# Side-chain replacements in a minibinder for 14 kDa phosphohistidine phosphatase

The target is 14 kDa phosphohistidine phosphatase.

Target sequence: MSLSAVQDVEVAHDATYKYVLVRVHAQGGAAHKDVVRGFPSAEFHADVYDKLSAEVESLGLDCECLGGGRIQHDSATKTIKVYGHSVGFGKADHSVTTEKLKAKYPDYTITHSDEGY

Starting binder sequence: MSEATLRRLREHLKAVEIMLSKPERYTPRSYRMGEDVKVALERAINGELSDEEVEAVIESYKILMR

Backbone model:
């Protein structure tokens, strides 16, 4: 399976939730891409990562968590805020996450901050 | 223990080993919890724990990776 089978961004709308930035490797390890995942029912960053990790494994690919944070999505104001960190996985590079979110939500105002949990 | 659970535990161990390779990024308390969770994961993988104990190890991992 190719890296294109893994979507760049899968996030919820109109909630605040934990997210992870995850590096997915092609079989053989030469190529990779970074993807964003988050959903409101996750109690821990591990819940978000584990769901993606299982999907990636089923495709015969590998991944690693580059860190976590939170996403605040608001469709009424067309805004997204990316902030925070995971205790164990660490802080994701929110500028990378922001670039990917802009590609999916080109009409949104998307900001990031190094503050918070 | 199922093969799916064993693969999950090995992925958790890999994540904890990465955490422990970067001691400067964590408080001593978080790092010590990581060390404890690593040992517990290794015992679970080696078949040394009951199913109930394995579930407790997974919960500890999730708290570590909150």
């Amino acid at each position: 399976m190719s890296l294109s089978a893994v979507q760049d961004v899968e996030v919820a709308h109109d909630a605040t939730y934990k997210y992870v930035l995850v590096r997915v490797h092609a079989q053989g390890g030469a190529a990779h891409k970074d993807v964003v995942r988050g959903f409101p029912s996750a109690e821990f960053h591990a819940d978000v990562y584990d769901k993606l990790s299982a999907e990636v494994e089923s495709l015969g690919l590998d991944c690693e968590c580059l860190g976590g944070g939170r996403i605040q999505h608001d469709s009424a104001t067309k805004t997204i805020k990316v902030y925070g960190h995971s205790v164990g996985f660490g802080k994701a590079d929110h500028s990378v996450t922001t670039e990917k979110l802009k590609a999916k939500y080109p009409d949104y105002t998307i900001t990031h901050s190094d503050e918070g949990y | 223990m199922s093969e799916a659970t064993l693969r999950r535990l090995r992925e958790h161990l890999k994540a904890v080993e990465i955490m422990l390779s970067k001691p400067e990024r964590y408080t001593p308390r978080s790092y010590r919890m990581g060390e404890d969770v690593k040992v517990a994961l290794e015992r679970a993988i080696n078949g040394e724990l009951s199913d109930e104990e394995v579930e407790a190890v997974i919960e500890s991992y999730k708290i570590l990776m909150r």

All structures and binding effects described here come from computation rather than measurement.

## E11H

Q: What happens when histidine replaces Glu11 in the binder's first helix?

A: Predicted binding is about unchanged. Glu11 only grazes target Tyr49, and His11 brushes Tyr49, Ser53, Glu57, Asp62 and Cys63 without engaging any firmly. Binder His12 gains a hydrogen bond to target Asp50, with no evident net benefit. The starting design remains the baseline, the best design so far, on which the next candidate is built.

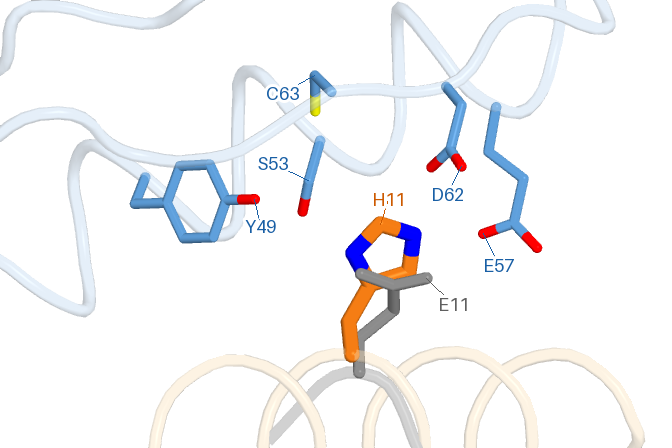
E11H, with the old side chain in gray, the new one in orange, and target Tyr49, Ser53, Glu57, Asp62 and Cys63 in blue. In every panel, a dashed line is a polar contact in that particular model; the discussion ignores those that don't recur across predictions.

## L64F

Q: How does phenylalanine fare in place of Leu64, in the binder's third helix?

A: It brings a large predicted loss. The backbone of Leu64 hydrogen-bonds to that of target Gly88, whereas the candidate cannot be placed reliably on the target. The bulkier ring may disturb how this end of the helix sits, but that is only an inference.

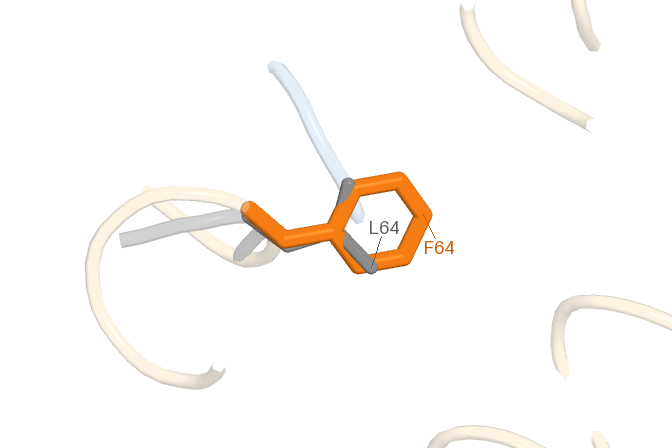
Close-up of L64F, with no target residue near enough to be drawn.

## K62E

Q: What follows from reversing the charge of binder Lys62, also in the third helix?

A: The candidate is predicted to bind far more weakly. Lys62 lies against target Phe44 and forms a salt bridge with Asp47. With glutamate, no dependable bound arrangement emerges, plausibly because attraction to Asp47 turns into repulsion. The baseline keeps lysine.

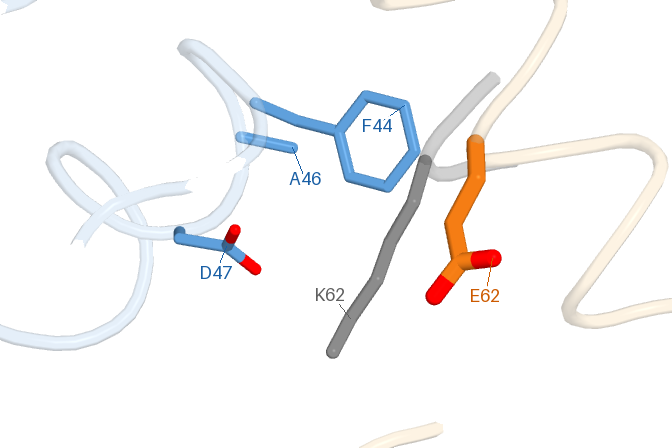
K62E beside target Phe44, Ala46 and Asp47.

## E59M

Q: Glu59, in the binder's third helix, becomes methionine. What is the effect?

A: The result is a large predicted gain. Glutamate scarcely reaches target Phe44, while methionine settles against it. A flexible, nonpolar side chain probably suits the aromatic ring better than a carboxylate, which is costly to take out of water. E59M joins the baseline.

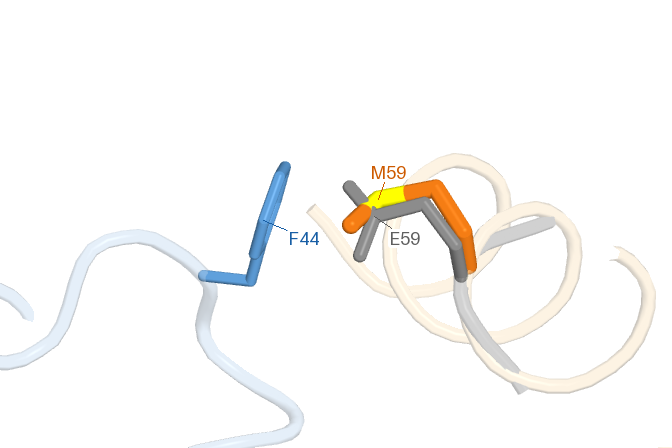
E59M next to target Phe44.

## H12F

Q: What does phenylalanine do in place of His12, in the binder's first helix?

A: Predicted binding becomes much weaker. His12 makes only light contact with target Asp50, but Phe12 presses against it, and binder Glu11 now lies near the like-charged target Glu57. Covering a carboxylate with a ring that offers no hydrogen bond is a likely cost. Histidine stays.

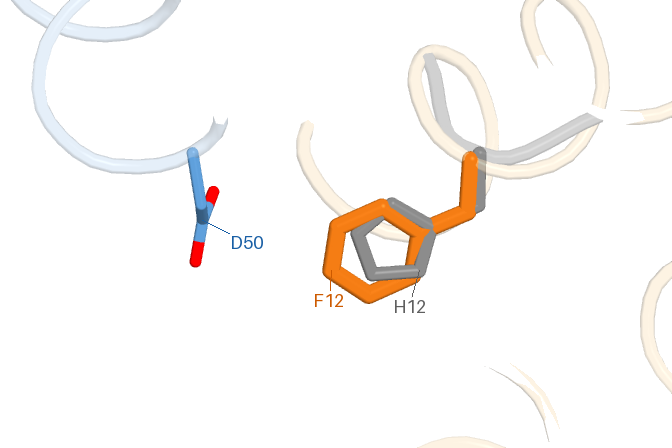
H12F alongside target Asp50.

## I63F

Q: How does the binder respond when Ile63, in its third helix, becomes phenylalanine?

A: Predicted binding holds about level. Isoleucine rests against target Phe44, which the new ring only skims. Elsewhere, binder Glu11 gains a hydrogen bond to target Ser53 but approaches the negative Glu57, and binder Arg8 loses its salt bridge to target Asp50. These shifts may offset one another, and the baseline stands.

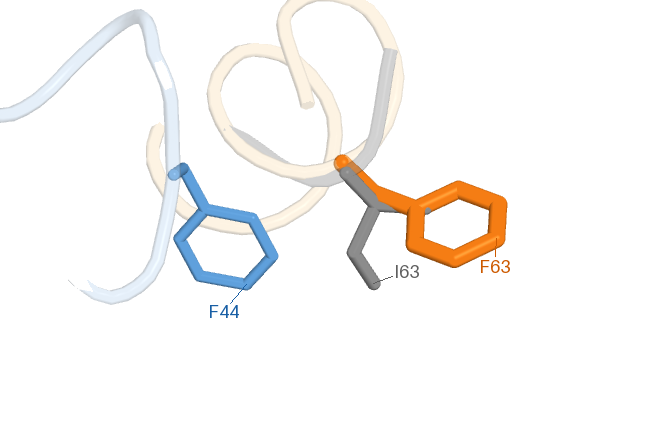
I63F near target Phe44.

## R66H

Q: Arg66 ends the binder, just beyond the third helix. What if it becomes histidine?

A: A large predicted loss follows. Arg66 lies against target Phe44 and Val87 while its backbone hydrogen-bonds to His45, Ser86 and Val87. The histidine candidate yields no trustworthy model of the complex, so there are no new contacts to explain the result.

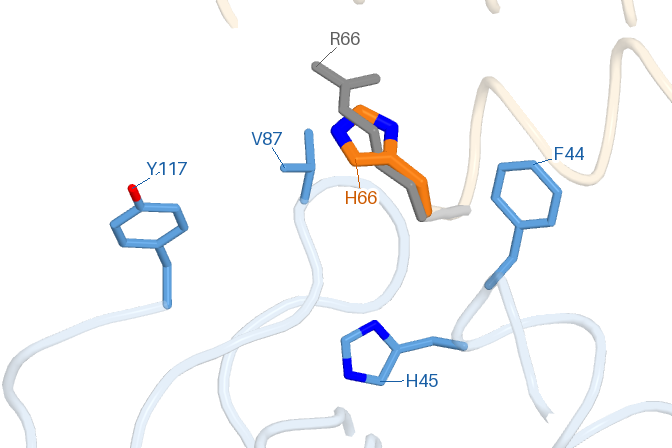
R66H among target Phe44, His45, Val87 and Tyr117.

## R66Y

Q: What is the outcome with tyrosine in place of binder Arg66?

A: This candidate is predicted to bind much more weakly. Tyr66 retains the contact with target Phe44 and the backbone bond to His45, but loses Ser86 and Val87. Binder Ile63 comes away from Phe44, and binder Met65 trades its backbone bond to target Ala46 for one to Ser86. The ring seems to unsettle the end of the chain, and arginine stays.

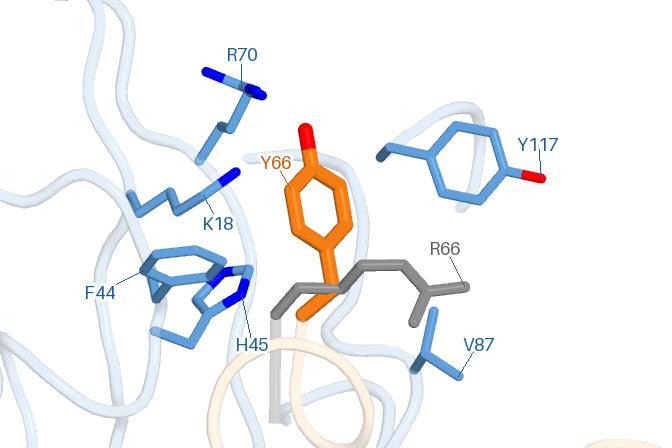
R66Y with target Lys18, Phe44, His45, Arg70, Val87 and Tyr117.

## E11R

Q: What comes of reversing the charge of Glu11 in the binder's first helix?

A: The candidate is predicted to bind far more tightly. In the baseline, Glu11 sits near another negative residue, target Asp62. Arg11 instead extends along Ser53, Ala54 and Glu57, hydrogen-bonding to Ser53 and forming a salt bridge with Glu57. Exchanging repulsion for attraction on this acidic surface probably explains much of the gain.

Binder Arg7 also comes to rest against target Glu57, and binder His12 bonds to target Asp50, although binder Arg66 loses its backbone bond to target Val87. The baseline is now E11R+E59M.

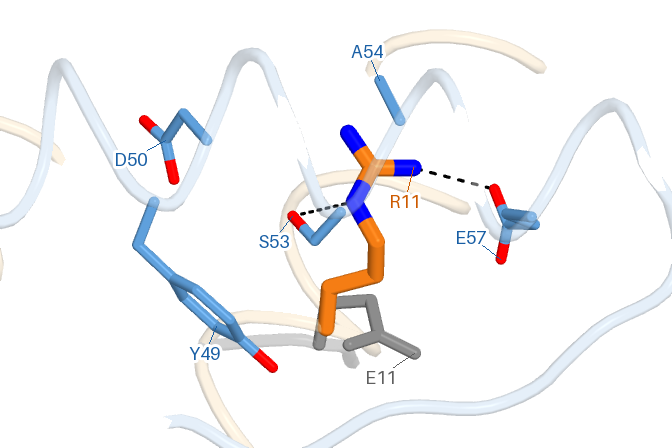
E11R facing target Tyr49, Asp50, Ser53, Ala54 and Glu57.

## K62R

Q: How does arginine compare with lysine at position 62 of the binder's third helix?

A: It gives a predicted gain. Arg62 preserves the contacts with target Phe44 and Ala46 and the salt bridge to Asp47, and adds a salt bridge to Glu43. Its longer reach and broader charged group appear to let it span both acids. The baseline becomes E11R+E59M+K62R.

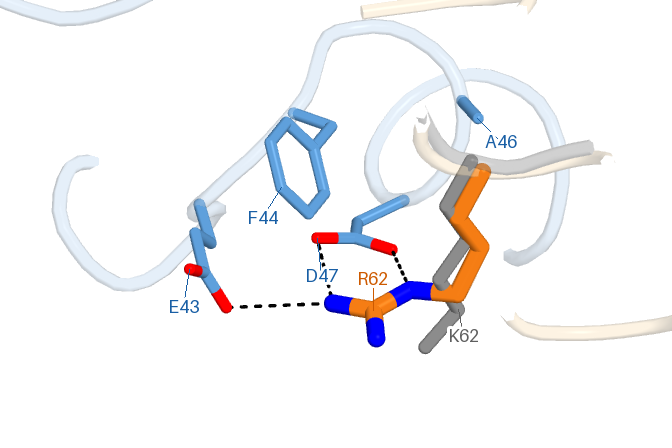
K62R beside target Glu43, Phe44, Ala46 and Asp47.

## R11H

Q: What happens when binder Arg11 becomes histidine?

A: The predicted loss is large. His11 touches target Tyr49 and Ser53 and hydrogen-bonds to Tyr49, but gives up arginine's bond to Ser53 and salt bridge to Glu57. Hydrogen bonds also disappear between binder His12 and target Asp50, and between binder Lys14 and the backbone of target Cys63. Short and mostly neutral, histidine seems a poor substitute, consistent with its earlier tie with glutamate.

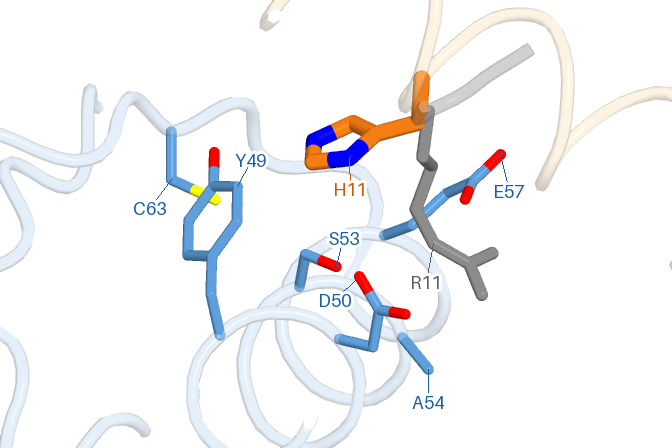
R11H with target Tyr49, Asp50, Ser53, Ala54, Glu57 and Cys63.

## M65F

Q: Met65 closes the binder's third helix. How does phenylalanine fare there?

A: There is little predicted difference. Both residues nestle against target Ala46, Gly88 and Phe89 and share a backbone hydrogen bond with Ala46, suggesting that either nonpolar shape fits. The backbone of binder Arg66 gains bonds to target Lys18 and the His45 backbone, without clear benefit. The baseline retains methionine.

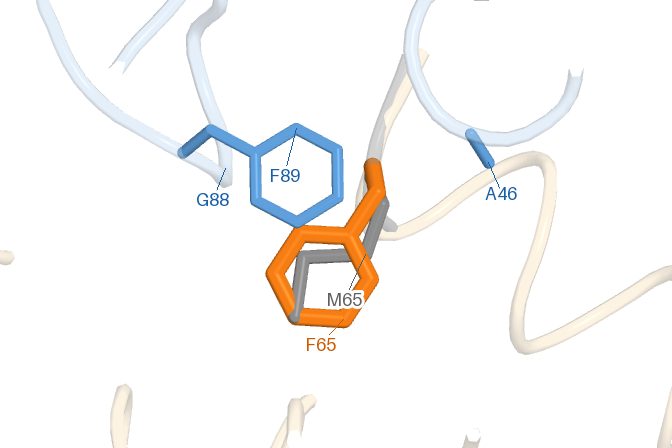
M65F next to target Ala46, Gly88 and Phe89.

## R8K

Q: What is the effect of lysine in place of Arg8, in the binder's first helix?

A: The candidate is predicted to bind about as tightly as the baseline. Arg8 forms a salt bridge with target Asp50, while Lys8 has no lasting contact with the target. That bridge therefore looks dispensable, at least while the positive charge remains. The replacement is not carried forward.

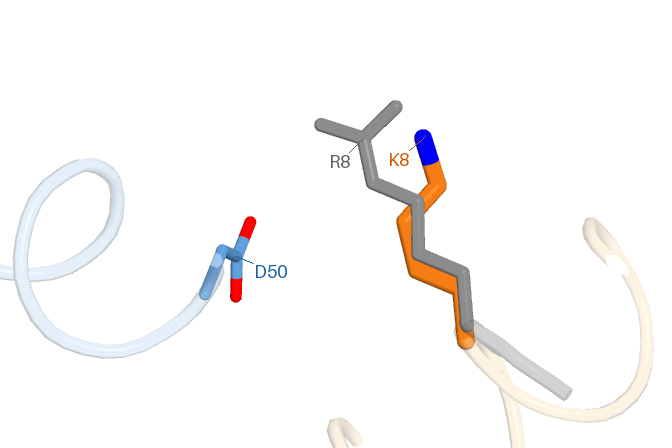
R8K shown with target Asp50.

## H12R

Q: What follows when His12, in the binder's first helix, becomes arginine?

A: The outcome is a predicted loss. Histidine's hydrogen bond to target Asp50 becomes a salt bridge, but binder Arg8 loses its own bridge to that residue. Binder Arg11 also parts from target Ala54, and binder Lys14 from the backbone of target Cys63. The longer side chain may gain its contact at its neighbors' expense, and the baseline keeps His12.

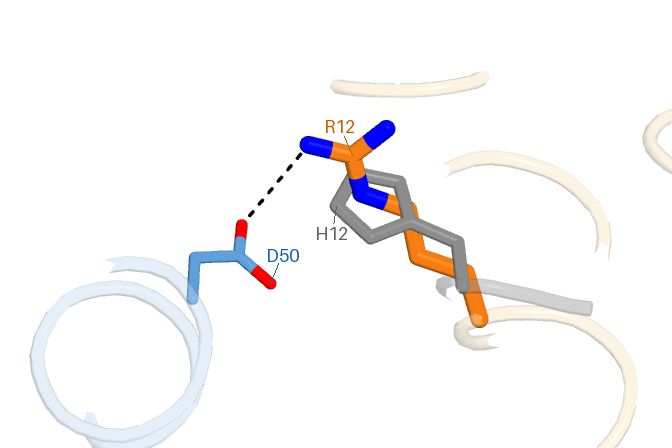
H12R beside target Asp50.

## Y26N

Q: Tyr26 sits in a binder loop. What does asparagine do there?

A: Predicted binding hardly moves. Asn26 keeps the hydrogen bond to the backbone of target Gly88, though it lacks the ring's close fit against that residue. The ring apparently contributes little, and the baseline is unchanged.

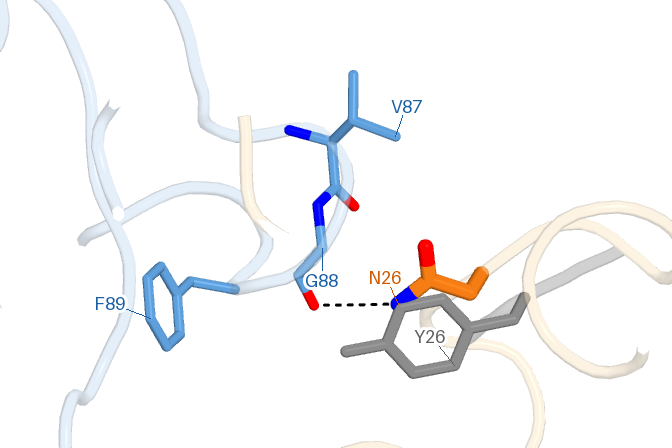
Y26N near target Val87, Gly88 and Phe89.

## R11Y

Q: How does tyrosine fare in place of binder Arg11?

A: The candidate is predicted to bind more weakly. Tyr11 still lies along target Ser53 and Glu57 and finds a hydrogen bond to Asp62, but the Glu57 salt bridge, Ser53 hydrogen bond and Ala54 contact are gone. Its reach may explain why it loses less than histidine, while its lack of charge may explain why it trails arginine, which stays.

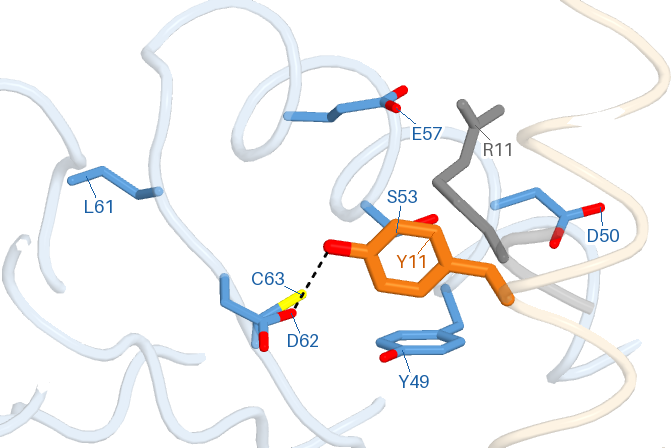
R11Y among target Tyr49, Asp50, Ser53, Glu57, Leu61, Asp62 and Cys63.

## R8H

Q: What results from replacing binder Arg8 with histidine?

A: It produces a large predicted loss. His8 rests against target Asp50 without the salt bridge. Lysine loses that bridge at no apparent cost, so the missing contact alone is not the explanation. Perhaps a positive charge near the acidic surface matters, or the ring fits awkwardly against Asp50.

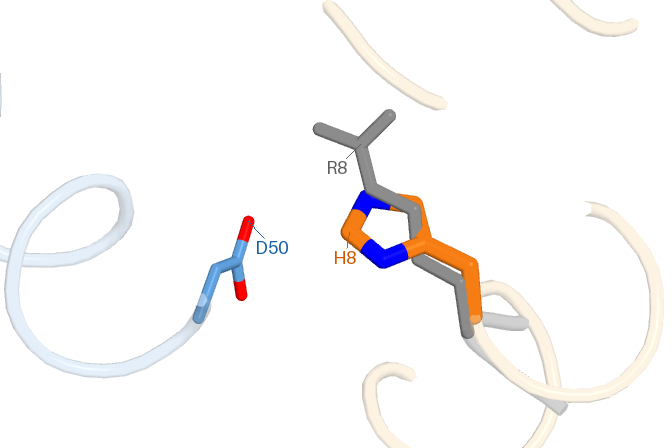
R8H next to target Asp50.

## R66D

Q: What happens when the binder's terminal Arg66 becomes the oppositely charged aspartate?

A: Predicted binding stays about the same. Asp66 still touches target Phe44 but no longer lies against Val87. It forms a salt bridge with Lys18 and hydrogen bonds with His45, while its backbone bonds to Ser86, Val87 and Gly88. Binder Ile63 gains contact with target Phe44, and binder Met65 loses its close fit to target Ala46. The new polar network seems to compensate for what is lost, and the baseline keeps arginine.

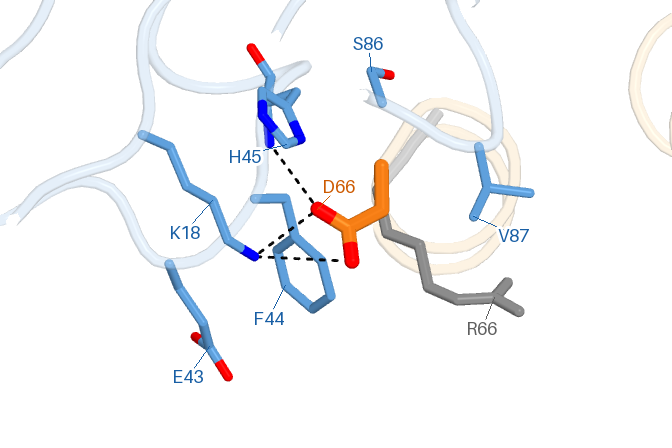
R66D with target Lys18, Glu43, Phe44, His45, Ser86 and Val87.

## R66F

Q: How does phenylalanine compare with arginine at binder position 66?

A: It brings a predicted loss. Like arginine, Phe66 lies against target Phe44 and Val87, but its backbone bonds to Ser86 and Val87 instead of His45. These contacts offer no clear explanation, though histidine and tyrosine also lose here on an earlier baseline.

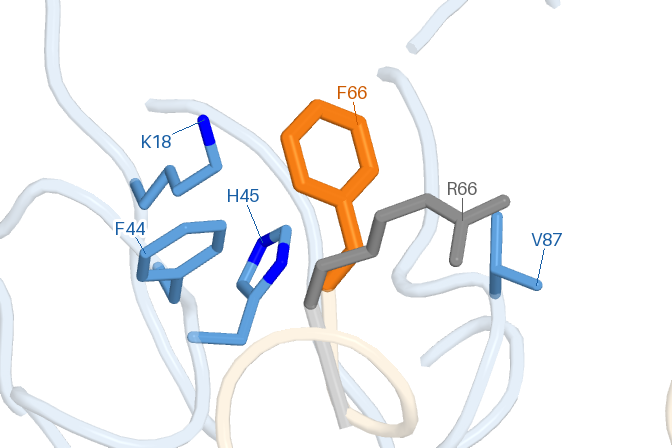
R66F beside target Lys18, Phe44, His45 and Val87.

## E11R+E59M+K62R

The best design overall carries E11R+E59M+K62R. It is predicted to bind far more tightly than the starting design, and its interface is modelled with confidence.

Final binder sequence: MSEATLRRLRRHLKAVEIMLSKPERYTPRSYRMGEDVKVALERAINGELSDEEVEAVIMSYRILMR

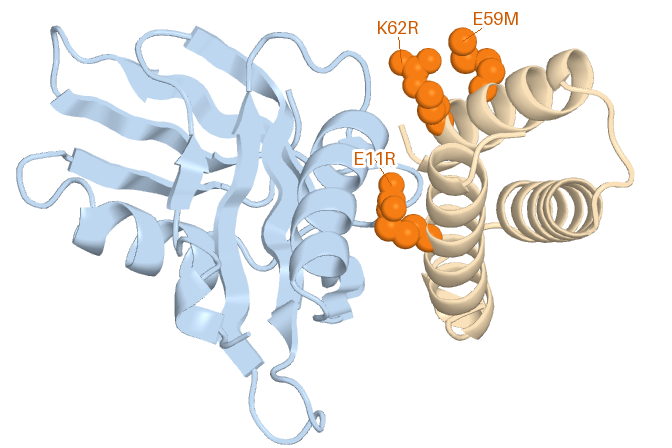
The whole final complex, with the target in pale blue, the binder in pale orange and the side chains of E11R+E59M+K62R as orange spheres.

## What this target wants from a binder

The predictions favor long, positive side chains facing the target's acidic residues. Arginine is the best residue tried at binder position 11, where it reaches target Ser53 and Glu57, and at position 62, where it spans Glu43 and Asp47. Binder position 8 accepts arginine or lysine, and binder Lys14 pairs with target Asp62, though it is never varied. Added charge does not help everywhere: binder position 12 prefers compact, polar histidine to arginine or phenylalanine.

Near target Phe44, the predictions favor methionine over glutamate at binder position 59, although that contact is not among the main ones in the final model. Binder position 65 accepts nonpolar methionine or phenylalanine against target Ala46, Gly88 and Phe89. At binder position 26, either tyrosine or asparagine supplies a hydrogen bond to the backbone of target Gly88. The binder's last residue can be arginine or aspartate, each with its own contacts to the target's loops.

The predictions argue against glutamate at binder positions 11, 59 and 62, histidine at 8, phenylalanine at 64, and aromatic rings in place of arginine at 11 or 66.